Reading the interface between a minibinder and Fusarium pro1

The surface covered by this 80-residue minibinder combined a helix bearing arginines and hydrophobic side chains with a neighbouring patch rich in aromatic rings. It belonged to transcriptional regulatory protein pro1 of the Fusarium oxysporum species complex. Every structure and binding verdict here came from computation, not experiment.

Target sequence: MQTQMFGASTTFRIAARVFLYSLVPGFNPRQPCHMDLAEKLTTVLQHIPSGPHGFDRNLTWVYLIGGSISVPGSSFRSLFEDRLAQLGDSAKVGNIGRVATLIVEVWSQNDRLSVQSTPYIHWRDVMESKGWDFLFV

Starting binder: MSRLAELLNRLANAIDEVFKENPDDSYSVEELRELLEKYDTEATKVVFIVFGAFPDLRVSKKDAKEFVKILKEIAKEESQ

Here is the predicted structure of the unmutated complex.
Amino acid sequence: MQTQMFGASTTFRIAARVFLYSLVPGFNPRQPCHMDLAEKLTTVLQHIPSGPHGFDRNLTWVYLIGGSISVPGSSFRSLFEDRLAQLGDSAKVGNIGRVATLIVEVWSQNDRLSVQSTPYIHWRDVMESKGWDFLFV
Amino acid sequence: MSRLAELLNRLANAIDEVFKENPDDSYSVEELRELLEKYDTEATKVVFIVFGAFPDLRVSKKDAKEFVKILKEIAKEESQ
Repeated sequence: MQTQMFGASTTFRIAARVFLYSLVPGFNPRQPCHMDLAEKLTTVLQHIPSGPHGFDRNLTWVYLIGGSISVPGSSFRSLFEDRLAQLGDSAKVGNIGRVATLIVEVWSQNDRLSVQSTPYIHWRDVMESKGWDFLFV
Repeated sequence: MSRLAELLNRLANAIDEVFKENPDDSYSVEELRELLEKYDTEATKVVFIVFGAFPDLRVSKKDAKEFVKILKEIAKEESQ
């Protein structure tokens, strides 16, 4: 499999839908339709090889989008955590390390919120509040 | 509301025009930003929200067509 340009793959298409819906006012990642998209993304990702010989570094945008809207206990969170564990120390460097750091903080901030009334906190809002100004190059 | 739908349609149309009027089969996100600003400055802001942290990411014509399709689908749903 060649180095992936930001492609028309199934993962890109699902992640794009997830992201664009998150811009709609009133977005709630716990709505069944959004959880279904996150499950579809997880299922497709399960078929993409991971670990030292896998394609995790080509999926950084997909991981960022899917992780940013994933809820506690979701299969996406389990998948992402398992893949980081498979990468070991390699998951601490480069874009995958920055994505992992950002996603964990997004989870921390959103998981502290009451599920009944508090607006979802987007990954860009987390970057702004933390003063994180890095690029994924 | 219809304002979001309008913005998504404008972005979709601008992306279509960029690939019609320019010969390359792919562009980086930064190149797309520069080209899109000539067609629709407001729509370009959406590109930065989506991809701005990834300026070197390349978007192929095939990928752009799929993105345009998704934008139009969501815009249609938002127009309801």

Binder helix 4 lay along target R13 to V24, while the preceding loop reached target F19, W61 and F136. Each design was made from, and compared with, the best binder so far, called the parent sequence.

The first design changed L to I at position 57, which had no steady target contact, and E to K at position 66, which grazed target R13. It came out far behind in the prediction. No reliable pose emerged; the lysine may have repelled the arginine.

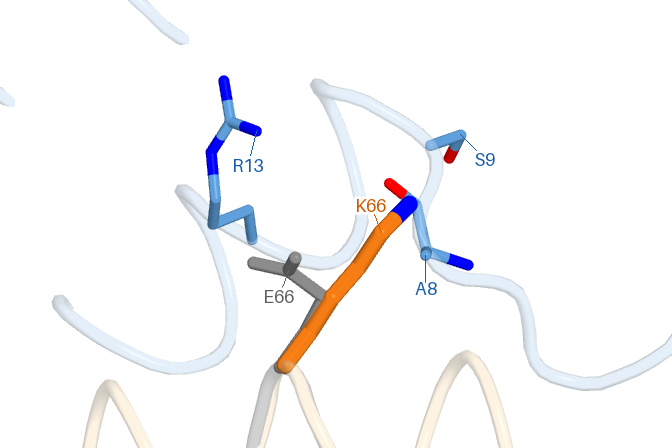
E to K at position 66 near target R13, overlaid on the parent pose, with the old side chain gray, the new orange and target residues blue. Only one of the repeated predictions is pictured each time, with dashes for its possible hydrogen bonds; the text follows the consensus of the predictions, so the two can differ.

Next came E to S at position 66, I to V at position 70 and E to Q at position 73. E66 had brushed target R13, I70 had rested on target R13, R17 and L20, and E73 had formed a salt bridge with target R17. This was a much poorer predicted binder. It could not be placed confidently, perhaps because helix 4 lost both negative charge and bulk.

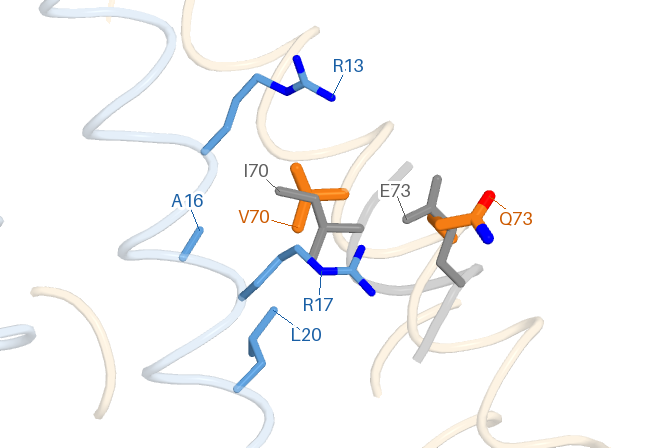
I to V at position 70 and E to Q at position 73, with target R13, R17 and L20.

The third design combined L to E at position 4, F to S at position 54 and I to L at position 70. L4 had touched target V24, F54 target W61, L64 and F136, and I70 the target's arginine-bearing helix. The prediction put it far behind, with no dependable pose. Polar replacements plausibly suited hydrophobic partners badly.

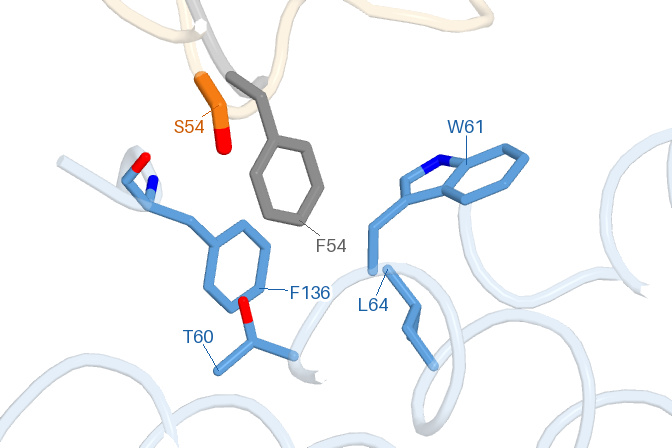
F to S at position 54, overlaid on the parent pose beside target W61, L64 and F136.

A to M at position 53 replaced a residue whose backbone hydrogen-bonded to target F136, and E to W at position 78 one that touched target V24. Predicted binding was about unchanged, and the parent sequence stayed. M53 met target L135 and W78 covered target L20, Y21 and V24, but lost backbone hydrogen bonds may have offset this packing.

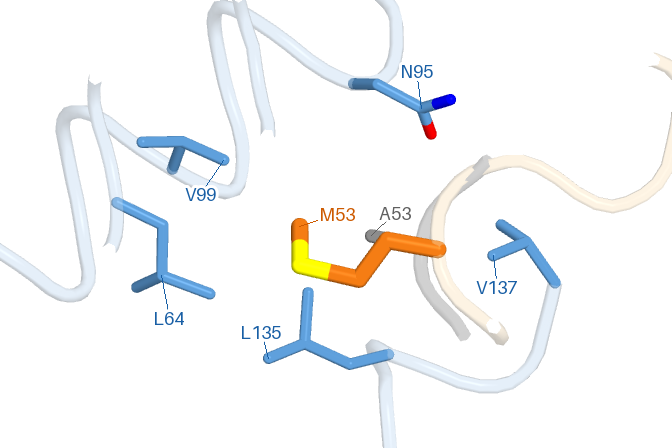
A to M at position 53 near target L135 and V137, with the parent overlaid on the new pose.

The fifth design paired L to M at position 57, still without a steady partner, with I to V at position 74, which lay against target L20 and Y21. It came out ahead in the prediction and became the parent sequence. V74 kept both contacts, and M57 reached target F6. Flexible methionine suits aromatic rings, although either mutation could have been responsible.

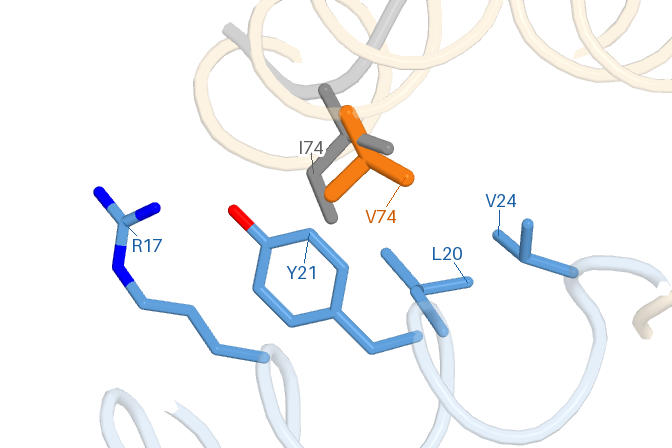
I to V at position 74, with target L20 and Y21.

F to S at position 54 returned, with D to P at position 56 and E to D at position 66. F54 had nestled among target T60, W61, L64 and F136, while D56 and E66 only skimmed target V137 and R13, respectively. The result was a far poorer predicted binder without a trustworthy pose. Losing the ring was again a possible cause.

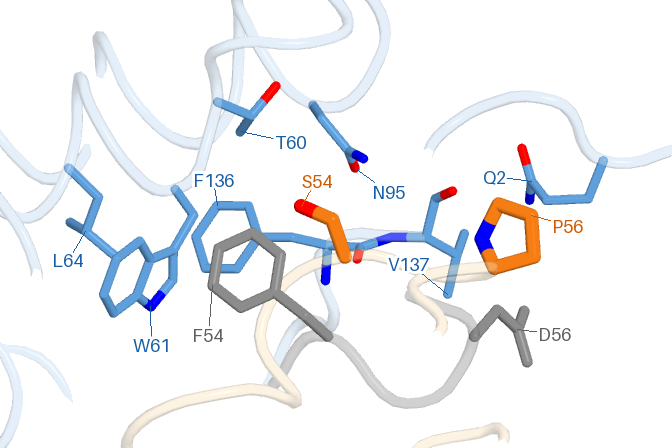
F to S at position 54 and D to P at position 56, overlaid on the parent pose near target W61, F136 and V137.

The seventh design made L to Q at position 4, V to P at position 50 and E to I at position 78. L4 had contacted target L23 and V24, V50 target F19, W123 and R124, and E78, faintly, target V24 and P25. It was a better predicted binder, and all three were carried forward. Q4 met target P25, P50 retained target F19 and W123, and I78 lay on target Y21 and V24. Binder E66 also gained a salt bridge to target R13. Proline may have steadied the loop while isoleucine extended the hydrophobic face.

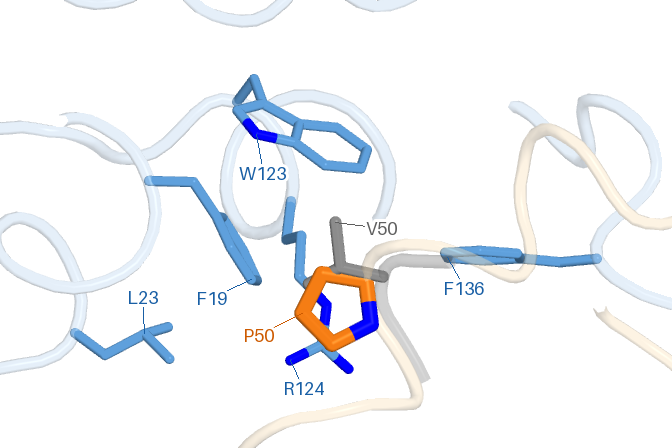
V to P at position 50, with target F19, W123 and R124.

R to T at position 58 was then joined by E to Y at positions 73 and 77. R58 had run along target T3 to F6, making backbone hydrogen bonds. Both glutamates had paired with target R17, and E77 also with target Y21. The design fell far behind in the prediction. Its pose was uncertain, possibly because tyrosines cannot replace salt bridges.

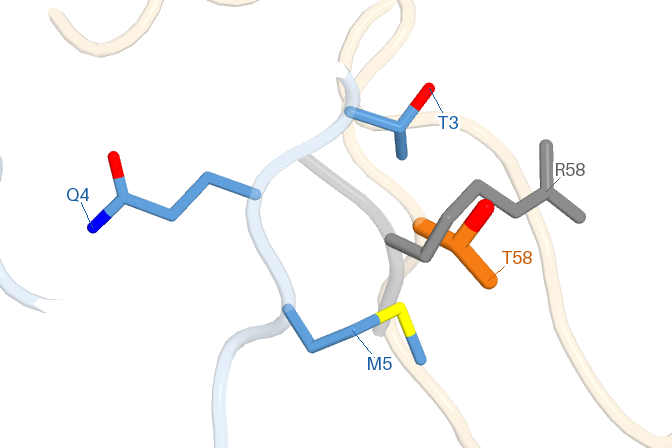
R to T at position 58, overlaid on the parent pose beside target T3, Q4 and M5.

The ninth design changed E to D at position 66, which touched target A8 and R13, and I to M at position 70, seated on target R13, A16 and R17. Predicted binding was much poorer. D66 kept the salt bridge and M70 added target L20, but the binder moved, and lost loop contacts with target L64, W123 and L135 may have outweighed that gain.

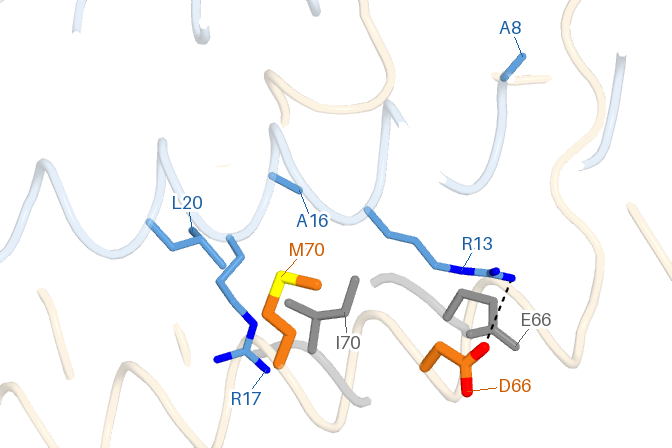
I to M at position 70 and E to D at position 66, with target R13, R17 and L20.

Next were F to V at position 51, R to S at position 58 and D to N at position 63. F51 had contacted target F6, F19 and W61, while R58 and D63 held the target's N-terminal stretch, T3 to A8. This design came out behind in the prediction. In a shifted pose, V51 met target L135 and F136, but S58 and N63 had no steady partners, a likely cost.

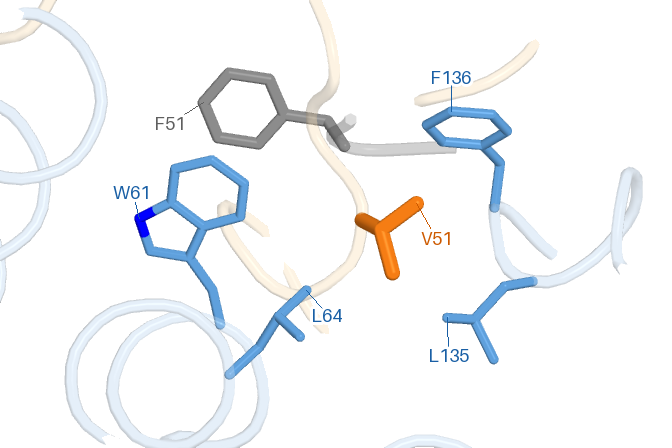
F to V at position 51 near target W61, L135 and F136, with the parent overlaid on the new pose.

Two reversions, P to V at position 50 and V to I at position 74, accompanied F to L at position 67. P50 had touched target F19 and W123, V74 target L20 and Y21, and F67 target F6, A16 and L20. A far poorer predicted binder resulted. The reverted residues kept their partners, but the pose moved and L67 merely grazed target L20, suggesting that leucine filled the ring's space poorly.

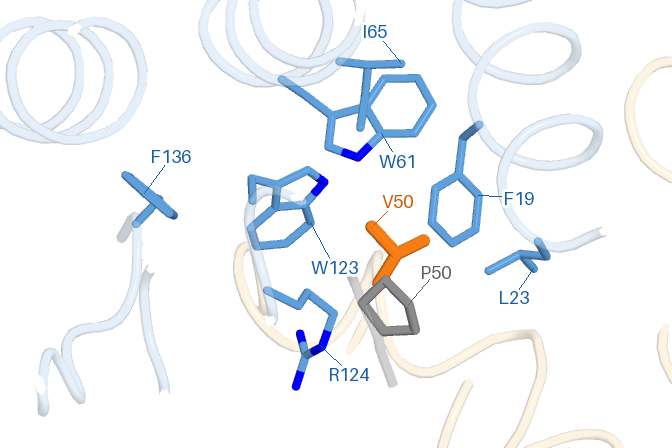
P to V at position 50, with target F19 and W123.

The twelfth design carried D to K at position 63, V to I at position 74 and I to M at position 78. D63 had hydrogen-bonded to the backbone of target A8, while V74 and I78 together covered target L20, Y21 and V24. It landed far behind in the prediction, without a convincing pose. Lysine cannot accept a hydrogen bond as aspartate does, which may have contributed.

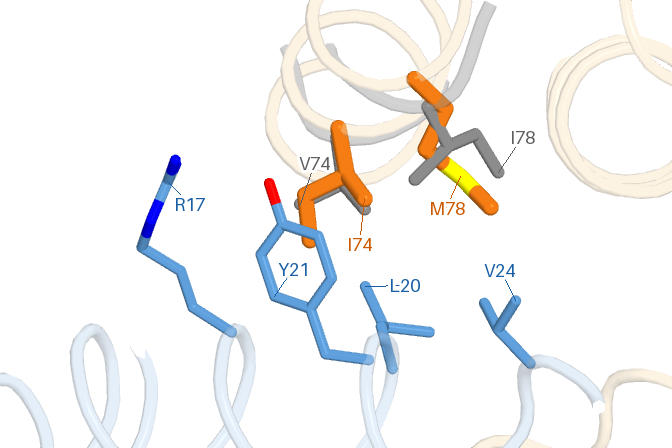
V to I at position 74 and I to M at position 78, with target L20, Y21 and V24.

Another design regrouped P to V at position 50, D to K at position 63 and V to I at position 74, whose target partners included F19, A8 and L20, respectively. It too was a much poorer predicted binder. K63 only brushed target F12, and binder M57 and R58 lost contacts, pointing to a loosened hold on the target's N-terminal stretch.

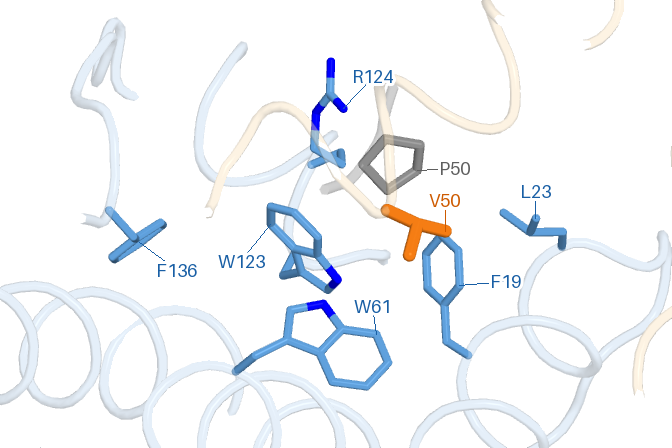
P to V at position 50, with target F19, W61 and W123.

A to G at position 64, which had no steady target contact, came with I to M at position 70, beside target R13, A16 and R17. The prediction placed this pair far behind. M70 again added target L20 while the binder shifted and shed loop contacts. The repetition cast suspicion on methionine, though glycine can also destabilize a helix.

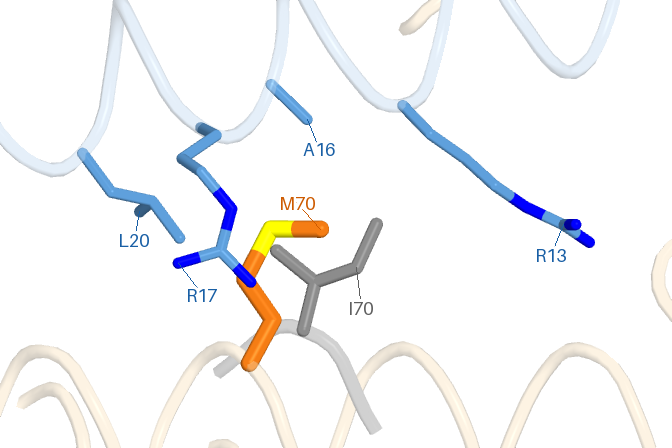
I to M at position 70, with target R13, A16, R17 and L20.

The fifteenth design introduced M to Y at position 57, D to L at position 63 and E to W at position 73. M57 had touched target Q4 to F6 and W61, D63 target F6 to A8, and E73 target R17. Predicted binding was far poorer, and no pose was reliable. Added bulk and the loss of two acidic groups were both plausible causes.

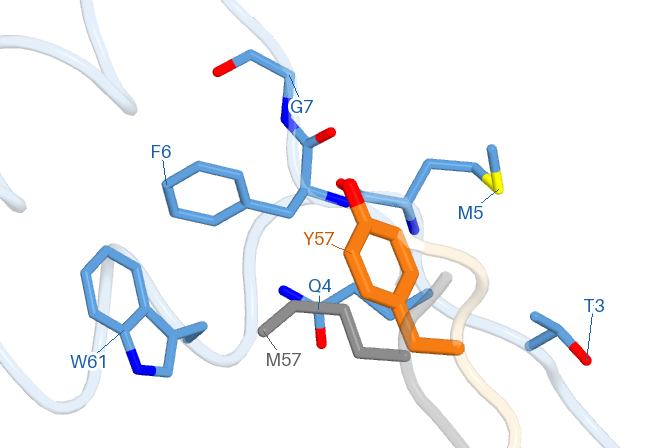
M to Y at position 57, overlaid on the parent pose near target F6 and W61.

Then came D to P at position 56, F to A at position 67 and V to L at position 74. D56 had skimmed the target's N-terminus, F67 had covered target F6, A16 and L20, and V74 target L20 and Y21. The design trailed far behind in the prediction. Its placement was uncertain, but alanine may have left a hydrophobic gap.

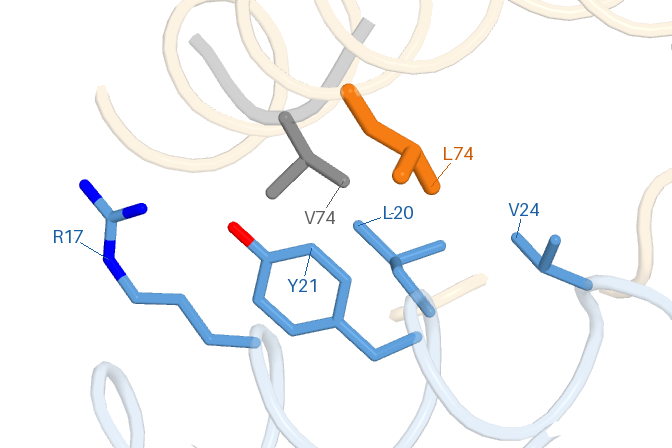
V to L at position 74, with target L20 and Y21.

The seventeenth design made V to N at position 46, I to G at position 49 and E to D at position 66. V46 and I49 had lightly touched target L23 and R124, respectively, and E66 had contacted target A8 and R13. It came out ahead in the prediction and became the parent sequence. In a shifted pose, N46 and binder V47 made backbone hydrogen bonds with target R124, G49 stayed marginal, and D66 kept the salt bridge. Glycine may have let the loop resettle, with the new bonds outweighing some lost packing.

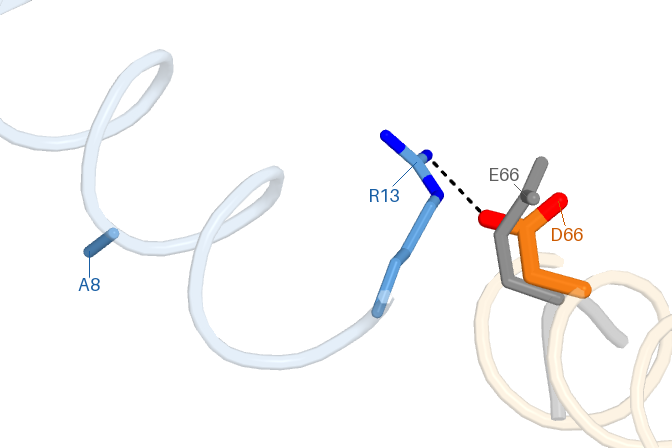
E to D at position 66, with target A8 and R13.

The next design changed G to E at position 52, P to E at position 55 and E to K at position 77. G52 had grazed target F136, P55 had rested on target W61, and E77 had bonded with target R17 and Y21. It was a much poorer predicted binder. The pose moved, both new glutamates made only glancing contacts, and K77 touched target Y21 without the salt bridge. The new charges probably matched this surface badly.

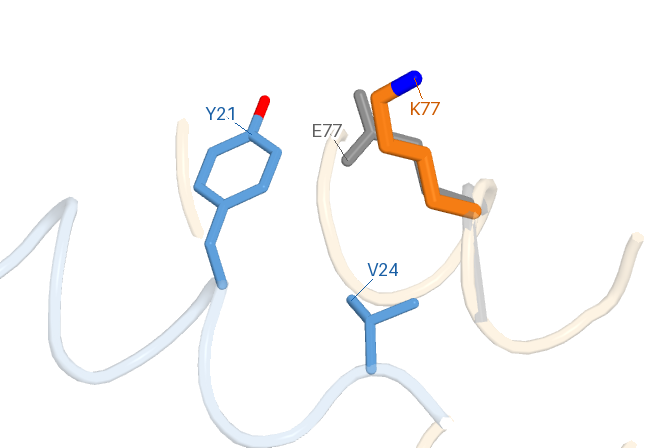
E to K at position 77 near target Y21 and V24, with the parent overlaid on the new pose.

The best overall was the seventeenth design, a far better predicted binder than the start. It had accumulated Q4, N46, G49, P50, M57, D66, V74 and I78.

Final binder: MSRQAELLNRLANAIDEVFKENPDDSYSVEELRELLEKYDTEATKNVFGPFGAFPDMRVSKKDAKDFVKILKEVAKEISQ

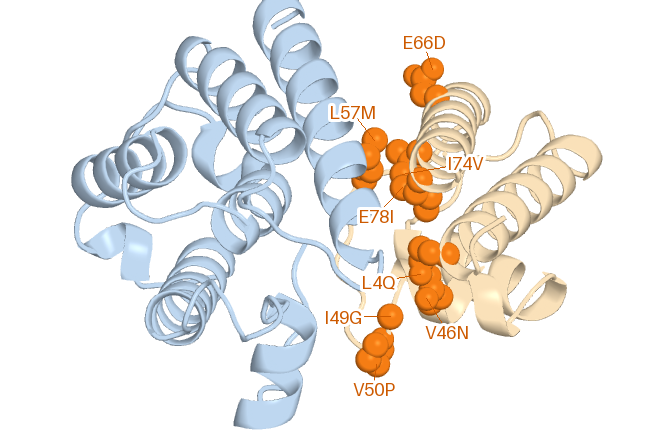
The final complex, with the target pale blue, the binder pale orange and side chains that differ from the start as orange spheres.

Against this target, the predictions favored acidic side chains at binder positions 66, 73 and 77, facing target R13 and R17. Alongside them, they favored aliphatic residues, I70, L71, V74 and I78, over target A16, L20, Y21 and V24. The preferred pose also set binder positions 46 and 47 to hydrogen-bond with target R124, and placed nonpolar F51, A53, F54 and P55 against target F19, W61, W123, M127 and F136.

The predictions disfavored designs that removed the binder's rings at 51, 54 or 67, replaced I70 or D63, enlarged V74, added charge at 52 and 55, or neutralized or reversed the acids facing the arginines. Because mutations always came in groups, these preferences remained inferences about combinations rather than verdicts on single residues.